Minibinder design against an NYN domain-containing protein

The target is an NYN domain-containing protein.

Target sequence: MSRCAVFIDAGYLSKICDDFRVRLNYTKLSDEVAGDDERLRTYFFDCAPHISSRPTPDERRRKSAYDKFIHALKQEPRFMIRLGRLQKISGEYKQKMVDVLFSLELAKLALTHQIQRVVIFAGDSDYVPAIKIARDEGVVVQLYYYYRPPELSRQGDRGFPKPHDELLDNCDEKYLIDRNFIDKVKFAT

Starting binder sequence: MSLFEQAIELFAELDDESNEDTKRKVYKLLPLAIPLINKQIKESIEDVEEEEDEEDVEELIEFLIEDIEFIIEKFLKIIIIILQRALQS

The predicted pose of the binder on its target:
Amino acid sequence: MSRCAVFIDAGYLSKICDDFRVRLNYTKLSDEVAGDDERLRTYFFDCAPHISSRPTPDERRRKSAYDKFIHALKQEPRFMIRLGRLQKISGEYKQKMVDVLFSLELAKLALTHQIQRVVIFAGDSDYVPAIKIARDEGVVVQLYYYYRPPELSRQGDRGFPKPHDELLDNCDEKYLIDRNFIDKVKFAT
Amino acid sequence: MSLFEQAIELFAELDDESNEDTKRKVYKLLPLAIPLINKQIKESIEDVEEEEDEEDVEELIEFLIEDIEFIIEKFLKIIIIILQRALQS
Repeated sequence: MSRCAVFIDAGYLSKICDDFRVRLNYTKLSDEVAGDDERLRTYFFDCAPHISSRPTPDERRRKSAYDKFIHALKQEPRFMIRLGRLQKISGEYKQKMVDVLFSLELAKLALTHQIQRVVIFAGDSDYVPAIKIARDEGVVVQLYYYYRPPELSRQGDRGFPKPHDELLDNCDEKYLIDRNFIDKVKFAT
Repeated sequence: MSLFEQAIELFAELDDESNEDTKRKVYKLLPLAIPLINKQIKESIEDVEEEEDEEDVEELIEFLIEDIEFIIEKFLKIIIIILQRALQS
């Protein structure tokens, strides 16, 4: 029996959920990809929605919904929430520190030999240095990613981009997230 | 006692054989730390160039300093765990 961890870039999965128009059950997702392994922990890396000093009704609604979601997720056994910061820069909100939290947690687990396998839901090549550390320490790195080419018959459809080869080529195994996988791990309709 | 001083004291207690395996693990952290710090610096330079308000620029610089300190602190904590495990064996 080996031990695994699940690493979720929540921003990445959120964009996939938008494309499929579904909501994921992260407990089902974690159980599905852990299989027969002991799942040490699932790490959920995200940023809370911004709320201004004078919140609009939309900001209040999104924050309230997010807080309820996070509260429920914190009640799940072996789930760990890691929150970066949203920073307003020239009228835009940018995610800060999520890749740092992700990379540091992965390196820690690998270098202290706590896991034999990590499952990663991500599309960002910024995680590659931590992935290399994990592989060098004998951790099998499994990547779940999404790709959907643009549909020529649909005006304005840009598809969903494939991760860069730098990420794909540095993982031991790569799994395309498709409708079959989504159907196993989404909330029931 | 600072995390840096703690790490140095633990490092000094290693025997020769534990020292080599521990050095290998610690040296793996550099290829991680450098890109993370460089990314924060690069992003902050770009953000400062976008901002015109001096108070907003000062806030961005304060966040950069805090972010770098956080990264260094976390790397030191990982190093300390590695060293503590090496001394227990």

All structures and binding outcomes here are computed predictions, untested by experiment.

1. The binder bearing D47R is predicted to engage the target less tightly than the template, meaning the best design so far, here the starting sequence. Asp47, on binder helix 2, forms salt bridges with target Lys94 and Lys96. Arginine still rests against target Ile89, but gives up both bridges and brings a positive charge close to Lys94, which probably explains the loss. The mutation is dropped.

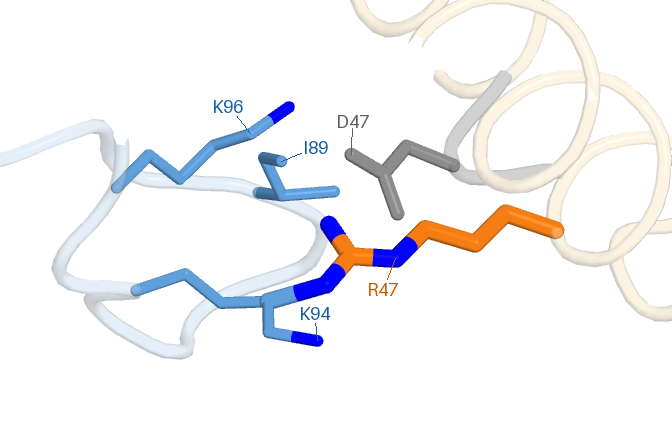
D47R beside target Ile89, Lys94 and Lys96, with the old side chain gray, the new one orange and target residues blue. In every panel, a dashed line is a polar contact in that particular model; the description keeps to bonds found in a majority of the models.

2. With K74L, the modelled binder holds the target less firmly. Lysine and leucine both lie against target Leu104 from helix 3, so the extra hydrophobicity finds no new partner. Elsewhere, binder Glu50 and Glu51 lose hydrogen bonds to target Ser90, but nothing at position 74 itself explains the result. Lys74 stays.

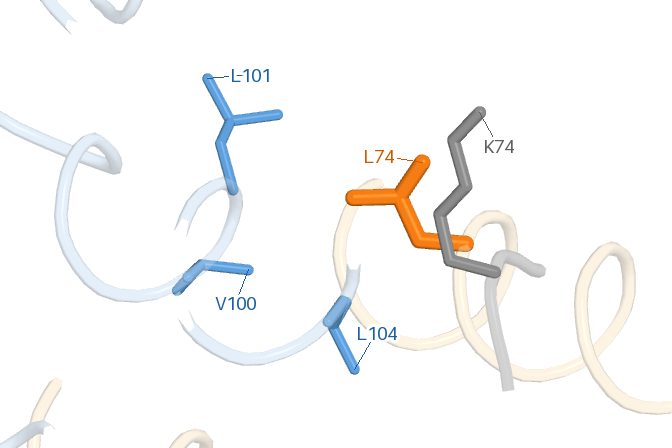
K74L near target Val100, Leu101 and Leu104.

3. Under L32Y and D47Y together, predicted binding is worse. On helix 2, Leu32 nestles among target Ser103, Pro129, Ala130 and Ile133, and the bulkier tyrosine loses Ser103. Binder Tyr47 leans on target Ile89 and Lys94 but cannot replace the aspartate's salt bridges. Either mutation could be responsible, and neither is kept.

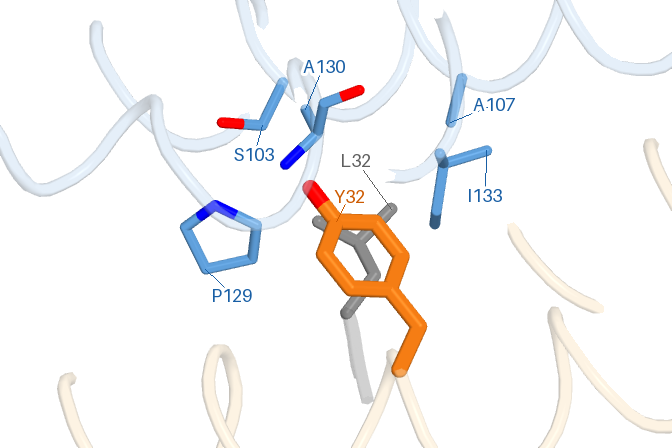
L32Y among target Ser103, Ala107, Pro129, Ala130 and Ile133.

4. F63P is predicted to leave the strength of the interaction about the same. Phe63, on helix 3, touches target Arg85 and Gln87. Proline reaches only Gln87, while binder Leu60 comes into contact with target Ile89. The aromatic ring seems dispensable, although proline generally strains a helix. The template is unchanged.

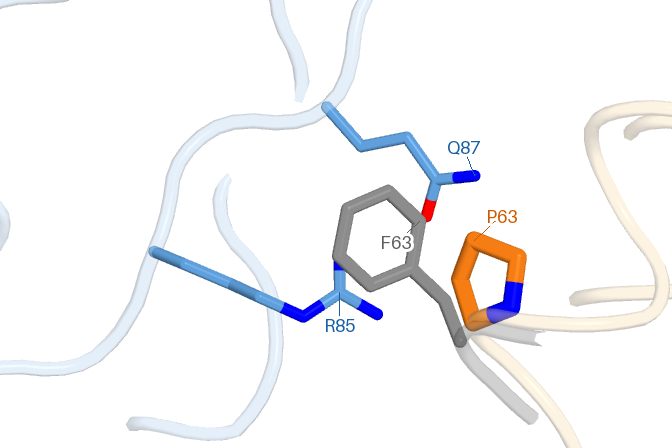
F63P beside target Arg85 and Gln87.

5. The candidate bearing L29K and I78L is expected to engage the target less tightly than the template does. Lys29, on helix 2, keeps the contact with target Leu111, adds Ile133 and forms a salt bridge with Glu137, while binder Arg24 and Lys28 lose their bridges to that glutamate. On helix 3, Leu78 adds target Ala107 and Leu111 to the existing Lys108 contact. The new lysine may simply displace existing charge pairs, but the two mutations' effects cannot be separated. Both are dropped.

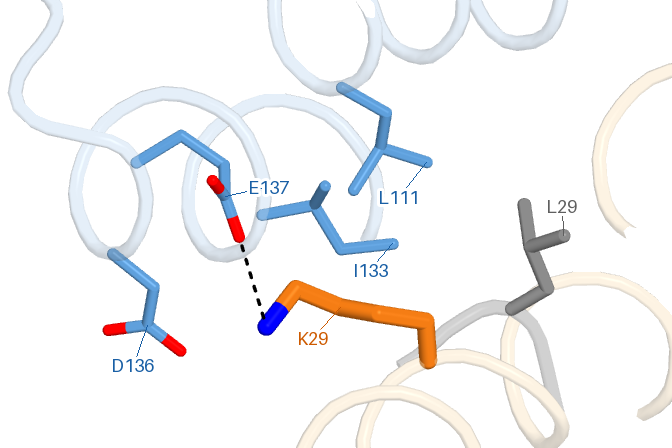
L29K near target Leu111, Ile133, Asp136 and Glu137.

6. With Q40N and E50I, the binder is predicted to hold the target far less firmly. Both sit on helix 2. Gln40 only grazes target Met97, Asp99 and Val100, whereas asparagine settles against Met97. Glu50 contacts target Ile89, Ser90 and Lys94, whereas isoleucine finds no lasting partner. Binder Glu51 also loses its hydrogen bonds to target Ser90, and binder Asp47 its bridge to target Lys96. This wider loosening may explain the large drop, though neither mutation can be blamed alone. The template stands.

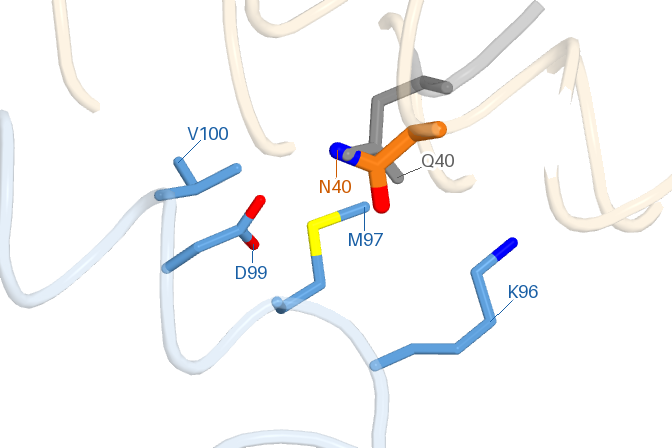
Q40N beside target Lys96, Met97, Asp99 and Val100.

7. Under L36V and F63L, computed binding is essentially unaffected. Val36, on helix 2, keeps target Val100 but no longer reaches Ser103, and Leu63, on helix 3, keeps target Gln87 but not Arg85. Smaller side chains seem tolerable here, perhaps helped by new contacts from binder Lys28 to target Asp136 and from binder Ile71 to target Met97. Neither mutation is adopted.

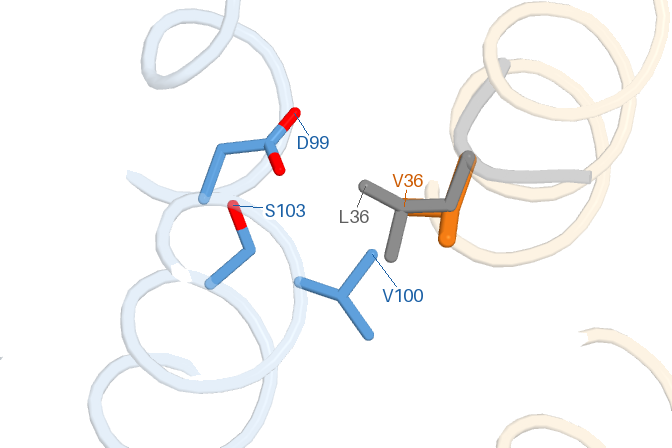
L36V near target Asp99, Val100 and Ser103.

8. The thing to know about L32I is that it weakens the predicted interaction. Isoleucine retains target Ala130 and Ile133 but loses Ser103 and Pro129, and salt bridges from binder Asp47 and Glu50 are lost farther along the helix. The two side chains are equal in size and differ in where they branch, so this patch appears to select for shape as well as hydrophobicity. Leu32 stays.

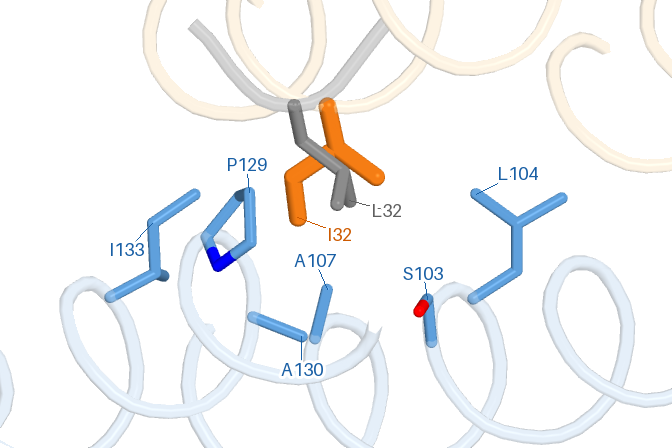
L32I among target Ser103, Leu104, Ala107, Pro129, Ala130 and Ile133.

9. The binder bearing R24K is predicted to engage the target about as tightly as the template does. Arg24, on helix 2, forms a salt bridge with target Glu137, while the shorter lysine makes no persistent contact. That bridge seems to contribute little, possibly because binder Lys28 also pairs with the same glutamate. The template keeps its arginine.

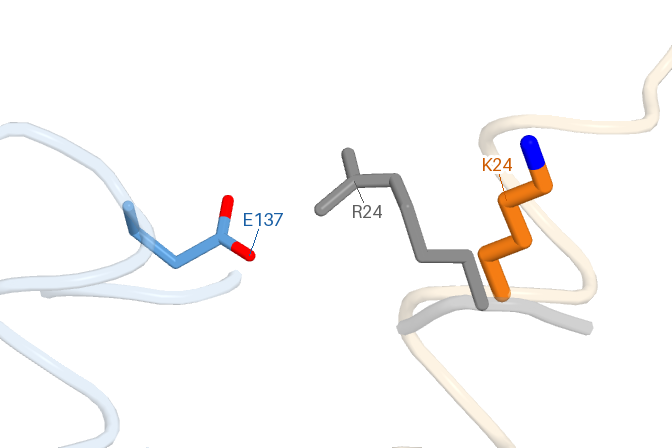
R24K beside target Glu137.

10. With K39M, the modelled binder holds the target less firmly. Lys39, midway along helix 2, bridges target Asp99 and Asp126. Methionine still lies against Asp126 but offers no charge, and binder Glu43 now sits close to the like-charged Asp99. This acidic patch probably needs a positive partner, and the mutation is dropped.

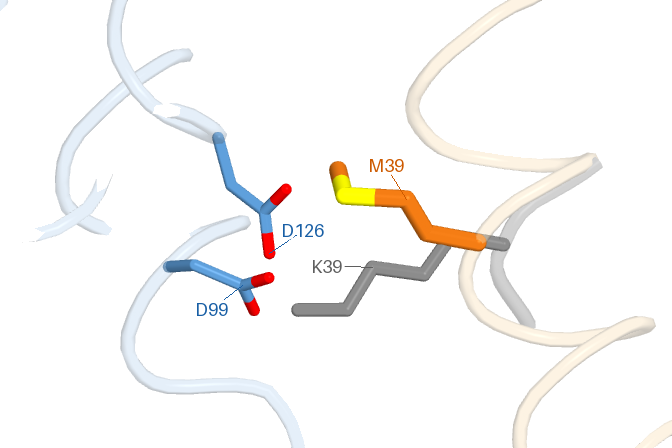
K39M beside target Asp99 and Asp126.

11. Under L32K, predicted binding is worse. Lysine keeps only target Ile133, losing Ser103, Pro129 and Ala130, and binder Leu36 slips off target Val100. A flexible, charged side chain is likely a poor match for this largely nonpolar patch. Leucine remains in the template.

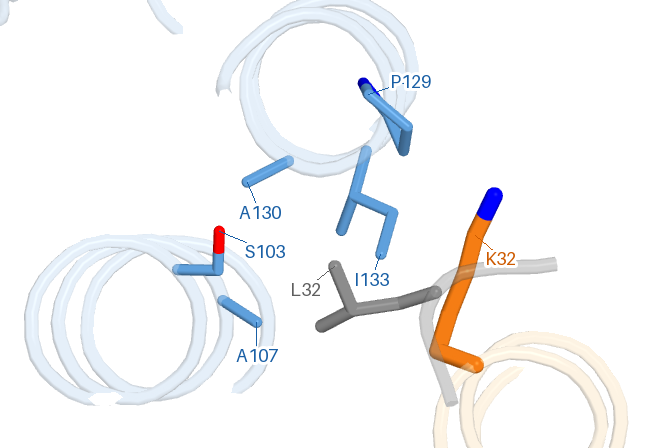
L32K among target Ser103, Ala107, Pro129, Ala130 and Ile133.

12. R24Y leaves the computed strength of the interaction roughly where it was. Tyrosine gives up the salt bridge to target Glu137 and merely brushes Asp136. As with lysine here, the lost bridge has no clear cost, which suggests that binder position 24 is peripheral. The mutation is not carried forward.

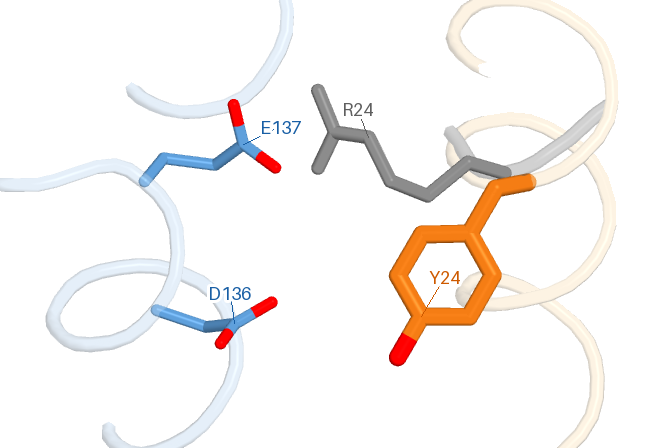
R24Y near target Asp136 and Glu137.

13. The candidate bearing I78D is predicted to engage the target far less tightly than the template does. Ile78, on helix 3, rests against target Lys108. Aspartate keeps that contact and even adds a salt bridge, but binder Phe63 leaves target Arg85 and backbone hydrogen bonds at target Ser90 disappear. The bridge probably cannot repay the cost of stripping water from a carboxylate near target Leu104 and Leu111, and aspartate is also a poor helix former. Ile78 stays.

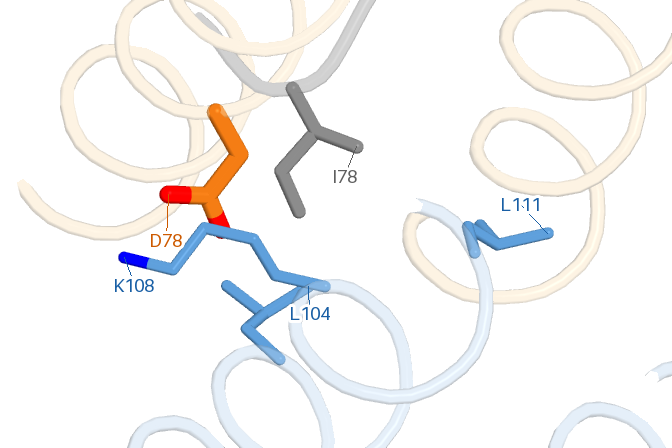
I78D beside target Leu104, Lys108 and Leu111.

14. With I71V, the binder is expected to hold the target less firmly. Both side chains meet target Val100 from helix 3, yet binder Glu50 loses its polar links to target Ser90 and Lys94. The smaller valine may alter how the helix sits, but the local contacts do not show a cause. The template is unchanged.

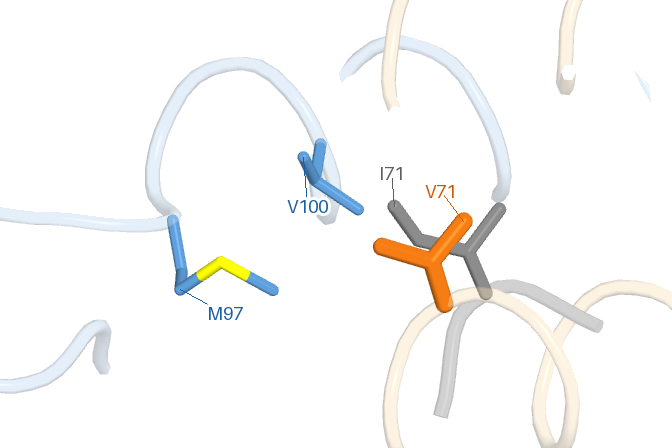
I71V near target Met97 and Val100.

15. Under E50L and L60I, predicted binding is better. Leu50, at the end of helix 2, gives up the glutamate's hydrogen bond to target Ser90 and its bridge to Lys94, and only skims those residues and Ile89. On helix 3, Ile60 sits against target Ile89, which Leu60 only grazed. Binder Glu51 loses a hydrogen bond to target Ser90 but keeps the one to its backbone. Closer nonpolar packing around Ile89 may explain the gain, though neither mutation is tested alone. This candidate becomes the template.

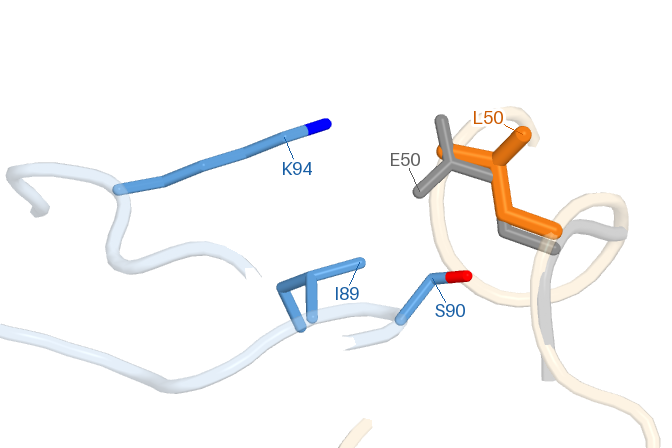
E50L beside target Ile89, Ser90 and Lys94.

16. P35M, added to that template, strengthens the predicted interaction. Pro35, on helix 2, has no stable contact with the target, whereas methionine reaches target Pro129. Binder Lys25 also gains a hydrogen bond to the backbone of target Leu111, while binder Leu32 loses target Ala130. The gain plausibly comes from the new nonpolar contact, from removing a proline within a helix, or from both. The mutation is kept.

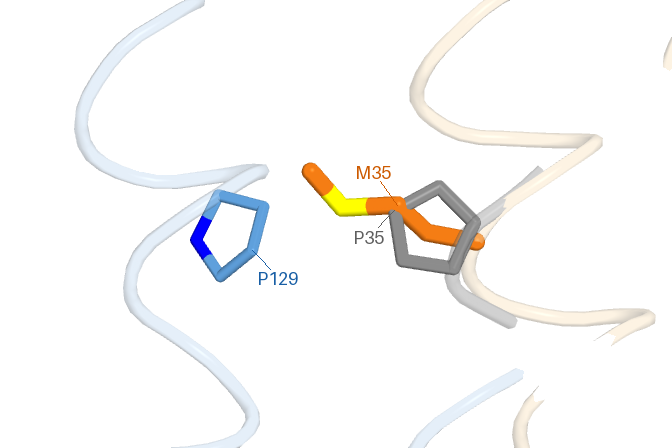
P35M beside target Pro129.

The best design carries P35M, E50L and L60I. It is predicted to bind far better than the starting binder, and its interface is modelled with confidence.

Final binder sequence: MSLFEQAIELFAELDDESNEDTKRKVYKLLPLAIMLINKQIKESIEDVELEEDEEDVEEIIEFLIEDIEFIIEKFLKIIIIILQRALQS

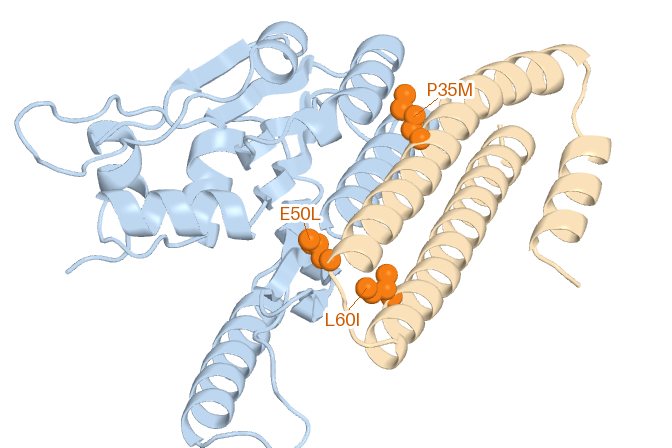
The final complex, with the target pale blue, the binder pale orange and the side chains that differ from the start as orange spheres.

Against this target, the predictions favor two helices that present a nonpolar face bordered by matching charges. On binder helix 2, they favor leucine at 32 against target Ser103, Pro129 and Ile133, and methionine at 35 against Pro129. On helix 3, they favor isoleucine at 71 against target Val100 and at 78 against target Leu104 and Lys108, with lysine preferred to leucine at 74. Binder Leu50 and Ile60 are favored as a pair, and both touch target Ile89 in the final model. Binder Phe70 covers target Met97, Val100 and Leu101, but its importance is untested.

The charges that appear to matter most are a positive one at binder position 39, facing target Asp99 and Asp126, and a negative one at 47, facing target Lys94 and Lys96. Binder positions 24, 36 and 63 tolerate the replacements tried. The predictions argue against removing the charge at 39, reversing it at 47, placing a charge at 32 or 78, changing the branching at 32, or shortening the side chain at 71. A new salt bridge alone is no assurance of better predicted binding, especially where it replaces a nonpolar side chain.